# Designing a nanobody against a chagasin domain protein

The target is a proteinase inhibitor I42 chagasin domain-containing protein from Chloroflexales.

Target sequence: MVVTLPPASPEVTLAVGQVIRLIPPQDAAGWNISYSDDILTMLTAADQVDHPGDTGWQLRAIRPGQTDAMVTSRPEPCPTSQPCSPPVMQFTLSVIVRT

Starting nanobody, numbered sequentially along the chain: QVQLQESGGGLVQAGGSLTLSCAVSGLTFRLKVMGWFRQAPGKEREFVAAIKLSDDKTYYTDSVKGRFTISRDNAKNTVFLQMNSLKPEDTAVYYCAASLLVSVRGYDPRFPWKYWGQGTQVTVSS

Predicted starting complex, target first:
Amino acid sequence: MVVTLPPASPEVTLAVGQVIRLIPPQDAAGWNISYSDDILTMLTAADQVDHPGDTGWQLRAIRPGQTDAMVTSRPEPCPTSQPCSPPVMQFTLSVIVRT
Amino acid sequence: QVQLQESGGGLVQAGGSLTLSCAVSGLTFRLKVMGWFRQAPGKEREFVAAIKLSDDKTYYTDSVKGRFTISRDNAKNTVFLQMNSLKPEDTAVYYCAASLLVSVRGYDPRFPWKYWGQGTQVTVSS
Repeated sequence: MVVTLPPASPEVTLAVGQVIRLIPPQDAAGWNISYSDDILTMLTAADQVDHPGDTGWQLRAIRPGQTDAMVTSRPEPCPTSQPCSPPVMQFTLSVIVRT
Repeated sequence: QVQLQESGGGLVQAGGSLTLSCAVSGLTFRLKVMGWFRQAPGKEREFVAAIKLSDDKTYYTDSVKGRFTISRDNAKNTVFLQMNSLKPEDTAVYYCAASLLVSVRGYDPRFPWKYWGQGTQVTVSS
């Protein structure tokens, strides 16, 4: 299953063993993803998770249950000589895993 | 539900040490990450440290690296923050926080911290 963010539906349902690919918008320098590692496991390699590109994150459903997958943009660091409050984008997908 | 209760705050002179404790109670088996935040008067709450409960991997904000250590006891119901070489700039209310999620990168205020304690005051005098 492939989901581009922002998602068309706030919720998706997976079977155990199914893979979801979450594709963040390509207009930010980097993204972070948070989820329950009891429910989903990250398949994307550790050196690519910070910058998944248009391939996105690949996660496998490993246990029945529900988790949020929360995706947050990382703003560029503020210059030390100039205070700033860069905008942060955040998307939440509810992932339900069935037997 | 999960309840968090901080203790161990107080007044200490610069260069001194304190250990903060966070007692965790309730439905704790789903917790994935514990952390510490602090808030000085007139400032935004800032991330201090976190520990991932599955492997005890630790994360620190730069200003406390080498001085503060986050840990937990083997019963996994208490998380500690050992604070050494304290500075007046460390004066703040310290909050324990917990989450049901893990992050692929690091932990900061935008990470989904679901449970919060009431805070404990730490005052470092010069």

All structures and binding effects here are computed predictions; none comes from a laboratory measurement.

## Round 1

Problem: Binder K52, in CDR2, grazes target D37. In CDR3, S103 hydrogen-bonds to target N32, and P112 rests on target S34 and M70. Is making K52L, S103K and P112F together beneficial, detrimental or neutral?

Solution: Strongly detrimental, by prediction. The variant has no reliable docked position. Two small interface residues become bulky, which may cause crowding, but no single substitution can be blamed.

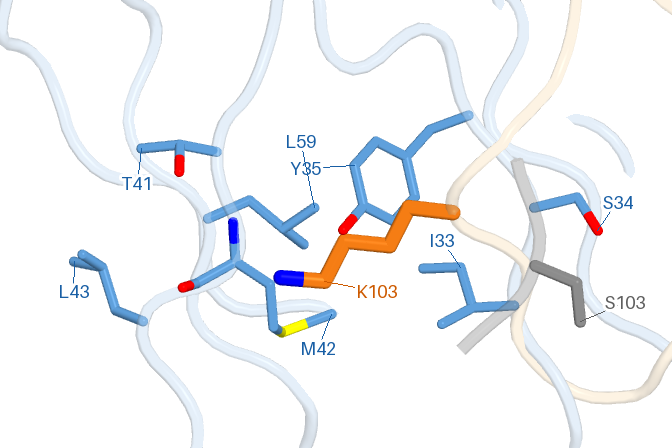
S103K, overlaid on the earlier pose near target I33, S34 and Y35, with the old side chain gray, the new one orange and target residues blue. Dashes in these pictures mark polar contacts in a single prediction; a bond that most other predictions lack is treated as absent in the text.

## Round 2

Problem: Binder V102, in CDR3, forms a backbone-to-backbone hydrogen bond with target Y35 and packs against Y35 and D37. Does V102T make the binder stickier?

Solution: No, it is predicted to be far less sticky, with no dependable pose. Threonine has nearly valine's shape, so replacing a methyl with a hydroxyl probably spoils a nonpolar contact.

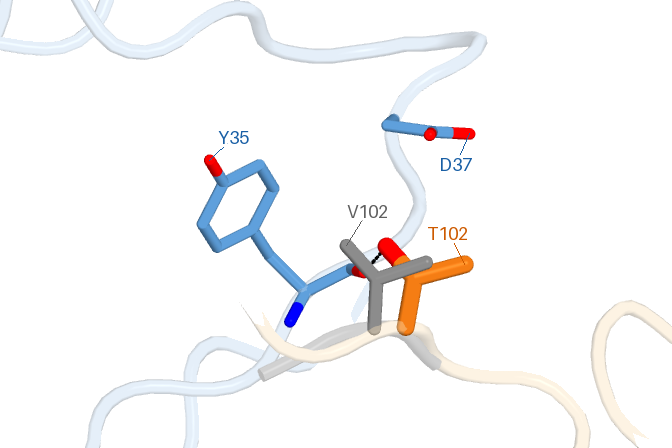
V102T beside target Y35 and D37.

## Round 3

Problem: Binder V104, in CDR3, pairs its backbone with target I33 and packs against I33 and V49. Does V104Y leave binding intact?

Solution: No, it impairs predicted binding, and the placement becomes uncertain. The space beside I33 and V49 may be too small for a ring.

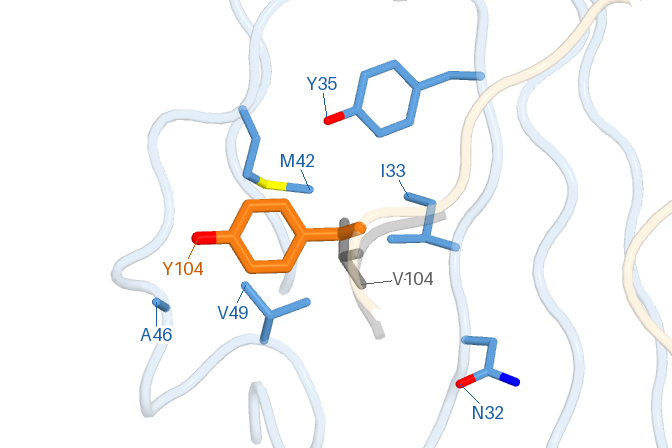
V104Y among target I33, Y35 and V49.

## Round 4

Problem: Binder V102 lies against target Y35 and D37. Would a V102F variant lose its grip?

Solution: Yes, its modelled grip loosens greatly, and no convincing complex emerges. Phenylalanine is nonpolar too, so size or shape apparently matters as well.

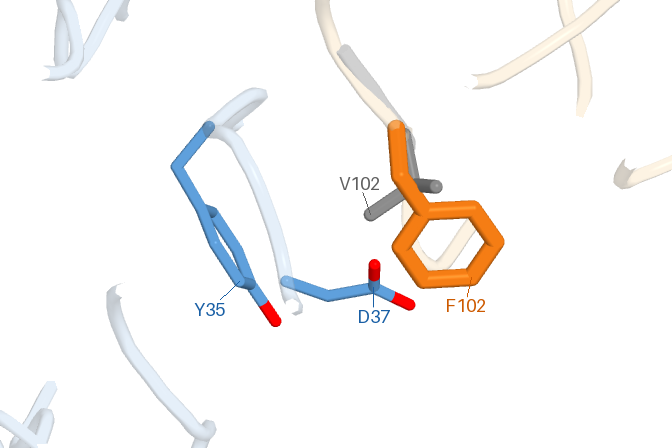
V102F with target Y35 and D37.

## Round 5

Problem: Binder P109, in CDR3, has no lasting contact with the target. Does P109D gain or lose affinity?

Solution: It gains predicted affinity and becomes the baseline. D109 has no lasting contact either, and binder K32, in CDR1, stops packing against target D38. The contacts do not explain the gain, though removing proline may let the loop settle differently.

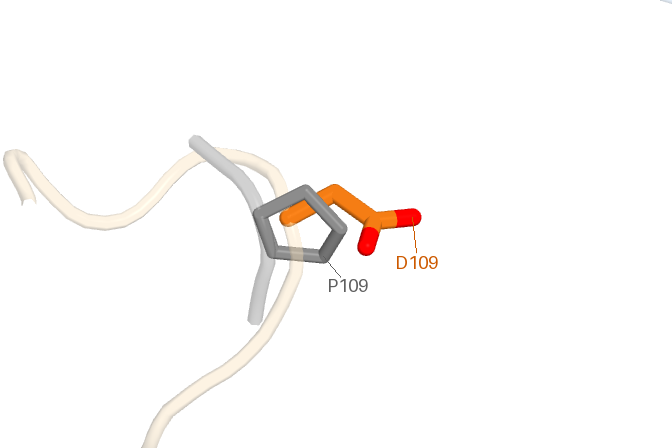
P109D, with no target residue close enough to draw.

## Round 6

Problem: In CDR3, binder L100 brushes target S36, S103 hydrogen-bonds to target N32, and P112 sits on target S34 and M70. Would L100V, S103Q and P112V together help or hurt?

Solution: They hurt the modelled interaction badly. The pose shifts: V100 still brushes S36, Q103 loses the hydrogen bond, and V112 keeps only M70. Binder R110 also leaves target P75, and binder F111 leaves target S34. Glutamine may be too long here, but its effect is not isolated.

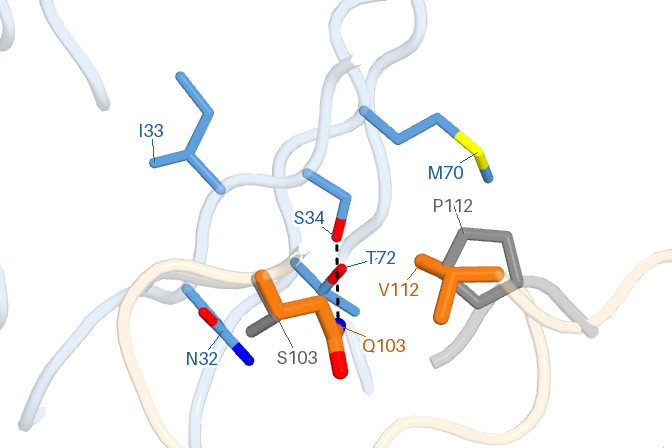
P112V and S103Q near target N32, S34 and M70.

## Round 7

Problem: Binder L101, in CDR3, packs along target S34, Y35 and S36, V102 lies on target Y35 and D37, and F111 has touched target S34. Which label fits L101V, V102L and F111V together: beneficial, detrimental or neutral?

Solution: Severely detrimental in the prediction, which yields no trustworthy pose. All three positions stay hydrophobic, suggesting that fit matters, although their contributions cannot be separated.

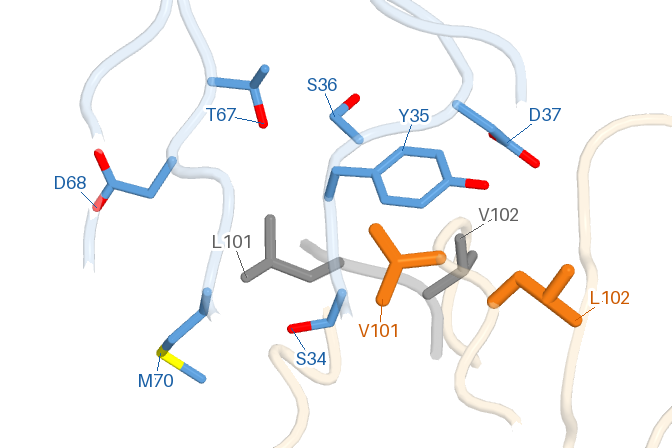
L101V and V102L along target S34, Y35, S36 and D37.

## Round 8

Problem: Binder V102 holds target Y35 through both backbone and side chain. Does V102W make the binder stickier?

Solution: No, the computed binding is much weaker, and the nanobody finds no clear position. The large indole probably cannot fit while the backbones stay paired.

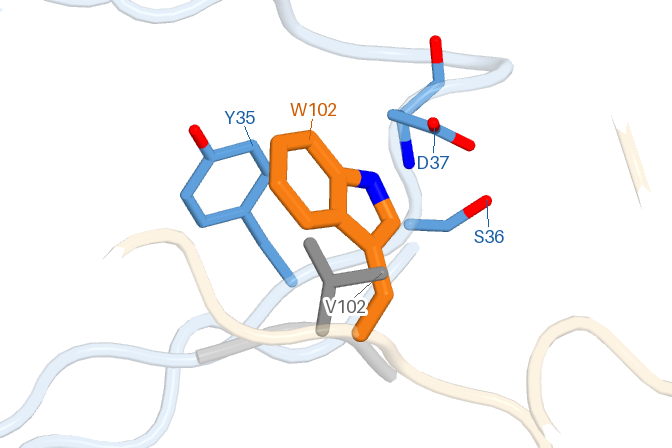
V102W next to target Y35, S36 and D37.

## Round 9

Problem: Binder R105, in CDR3, hydrogen-bonds through its backbone to target N32. It forms a salt bridge with target D50 and bonds to that residue's backbone, but lies near the positive target R74. Does R105E leave binding intact?

Solution: No, predicted binding suffers. E105 keeps the N32 bond and gains a salt bridge with R74, but now faces a like charge in D50. Pairing with D50 seems the more valuable option.

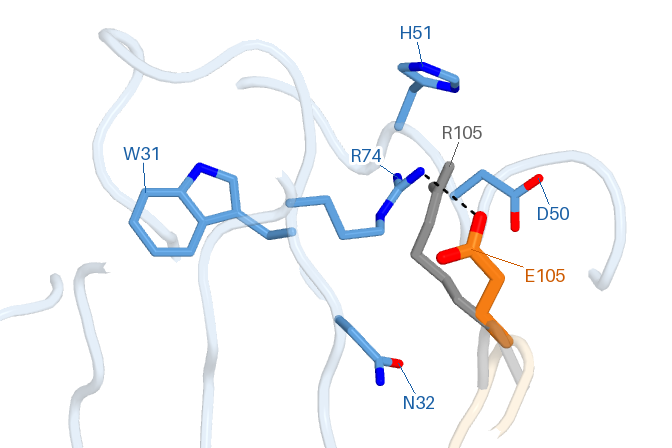
R105E with target N32, D50 and R74.

## Round 10

Problem: Binder R110, in CDR3, rests on target T72, P75 and V88. Would R110N loosen the grip?

Solution: No, the predicted grip stays about the same, and the baseline is kept. The shorter N110 only skims T72 and V88, so arginine's packing there probably contributes little.

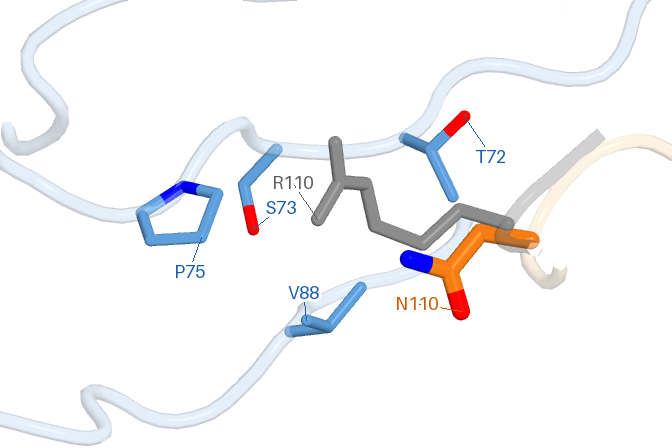
R110N near target T72, P75 and V88.

## Round 11

Problem: Binder P112 packs against target S34 and M70. Does P112T gain or lose affinity?

Solution: It gains computed affinity and joins P109D in the baseline. T112 touches the same two residues, but its neighbours rearrange. Binder S103 moves its hydrogen bond from target N32 to S34, the binder's G106 backbone bonds to N32, and binder D109 bonds to target T72. Binder L101 and R110 release target S36 and P75, respectively. Freeing the loop from proline plausibly allows the new bonds.

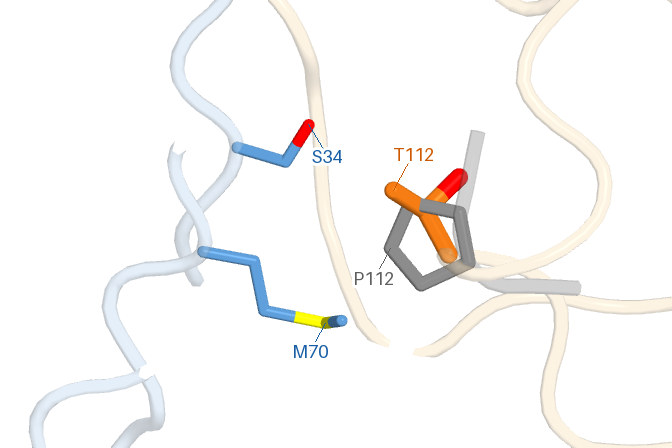
P112T against target S34 and M70.

## Round 12

Problem: Binder L101 packs on target S34, Y35 and M70, S103 hydrogen-bonds to S34, and T112 touches S34 and M70. Would L101F, S103A and T112L together help or hurt?

Solution: They are predicted to hurt a great deal. F101 keeps the same partners, but A103 has no hydroxyl to bond with, and L112 merely grazes S34. Binder D109 abandons target T72 for N32 and R74. Losing two small hydroxyl side chains may be the cost, though neither loss is tested alone.

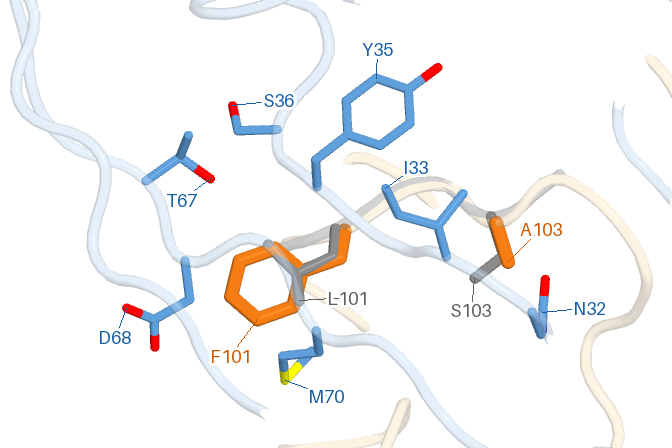
L101F and S103A near target I33, Y35 and M70.

## Round 13

Problem: Binder V102 still packs against target Y35 and D37. Is V102D beneficial, detrimental or neutral?

Solution: Highly detrimental, as modelled, with no credible docking. Aspartate gives up the nonpolar contact and is likely repelled by D37.

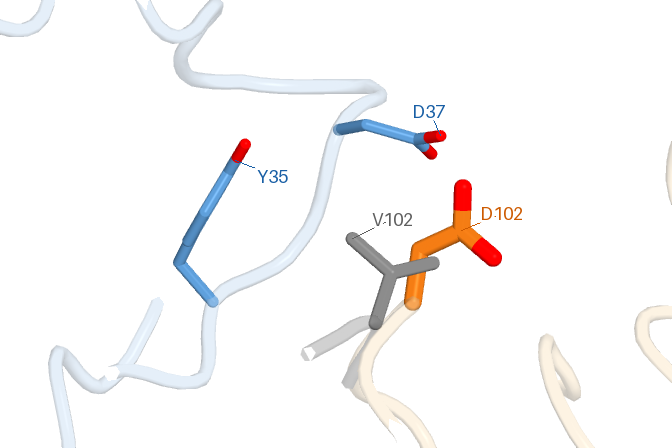
V102D, overlaid on the earlier pose beside target Y35 and D37.

## Round 14

Problem: Binder S103 hydrogen-bonds to target S34. Does S103K alone make the binder stickier?

Solution: No, it is expected to be far less sticky, and the pose is unresolved. A long, charged side chain probably cannot fit where serine makes its short bond. This substitution might by itself account for round 1.

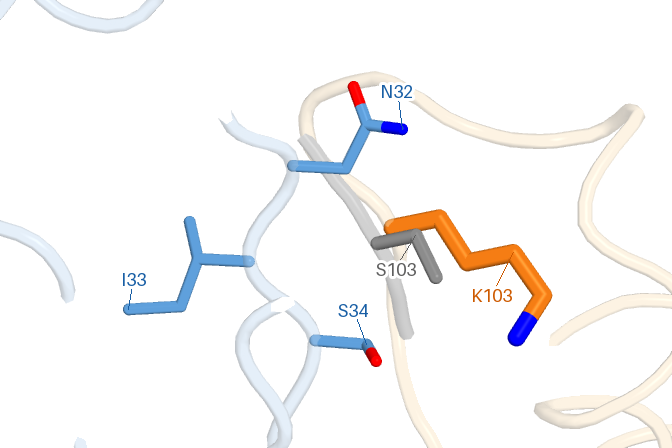
S103K facing target N32, I33 and S34.

## Round 15

Problem: Binder V104 hydrogen-bonds through its backbone to target N32 and I33, and packs on I33 and V49. Does V104D leave binding intact?

Solution: No, it sharply impairs predicted binding. D104 bonds to target Y35 and still touches V49, but loses both backbone bonds. Binder S103 switches from target S34 to the I33 backbone, and binder R105 and G106 lose their bonds to N32. A charge in this largely nonpolar spot seems to pull the loop out of alignment.

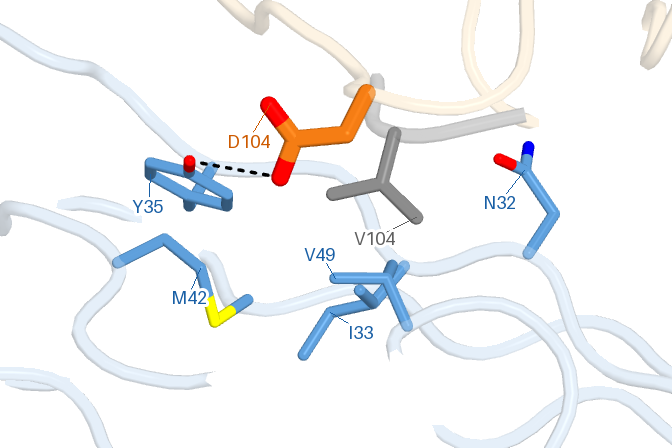
V104D among target N32, I33, Y35 and V49.

## Round 16

Problem: Binder V104 bonds to target N32 and I33 and packs on I33 and V49. In CDR3, G106 bonds through its backbone to N32, while W113 makes no lasting target contact. Would V104S, G106Y and W113Y together loosen the grip?

Solution: No, the predicted grip tightens, and all three enter the baseline. S104 keeps the backbone pairing with I33 and the V49 contact, while hydrogen-bonding to N32 and again to the I33 backbone. Y106 retains its N32 bond and packs on target N32 and R74, which binder R105 no longer packs against. R105 also escapes the like charge of R74. Y113 stays off the target. Added bonding and packing could explain the gain, but the credit cannot be divided.

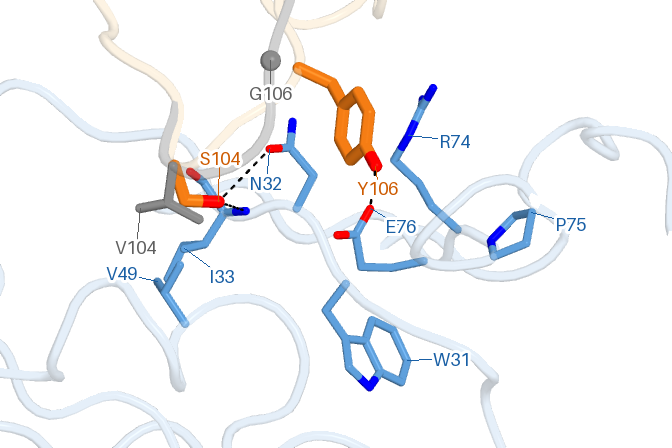
V104S and G106Y near target N32, I33, V49 and R74.

## What this target wants from a binder

The best design carries V104S, G106Y, P109D, P112T and W113Y. It is predicted to bind far better than the start, with a confidently modelled interface.

Final sequence: QVQLQESGGGLVQAGGSLTLSCAVSGLTFRLKVMGWFRQAPGKEREFVAAIKLSDDKTYYTDSVKGRFTISRDNAKNTVFLQMNSLKPEDTAVYYCAASLLVSSRYYDDRFTYKYWGQGTQVTVSS

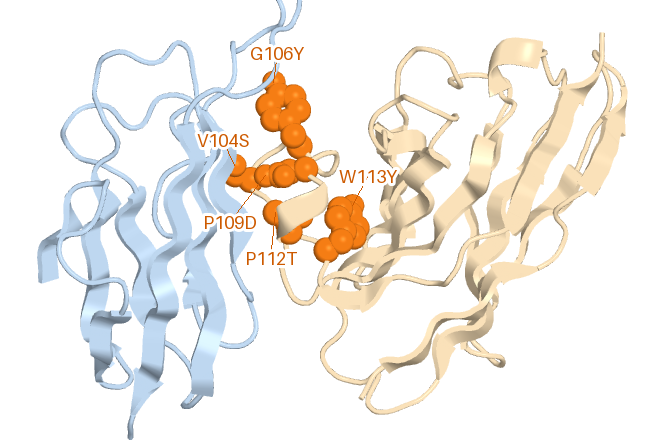
The final complex, with the target pale blue, the binder pale orange and the side chains that differ from the start as orange spheres.

The predictions favor a CDR3 that runs along target N32 to Y35, with binder positions 102 and 104 pairing backbone to backbone with Y35 and I33. Position 102 prefers valine over every bulkier, polar or charged replacement tried. Position 103 favors serine, bonded to target S34. Position 104 suits a small, uncharged residue such as valine or serine.

Around this core, binder L101 covers target S34 to S36 and M70, Y106 lies on target N32 and R74, and F111 rests on target Q90. Opposite charges pair up: binder K32 with target D37 and D38, binder R105 with target D50, and binder D108 with target R74. Aspartate at 109, which ends up bonded to target T72 and Q90, and threonine at 112 are each favored over proline, while position 110 tolerates asparagine.

The predictions argue against aromatic rings at binder positions 102 and 104, lysine at 103, and negative charge at 102, 104 or 105.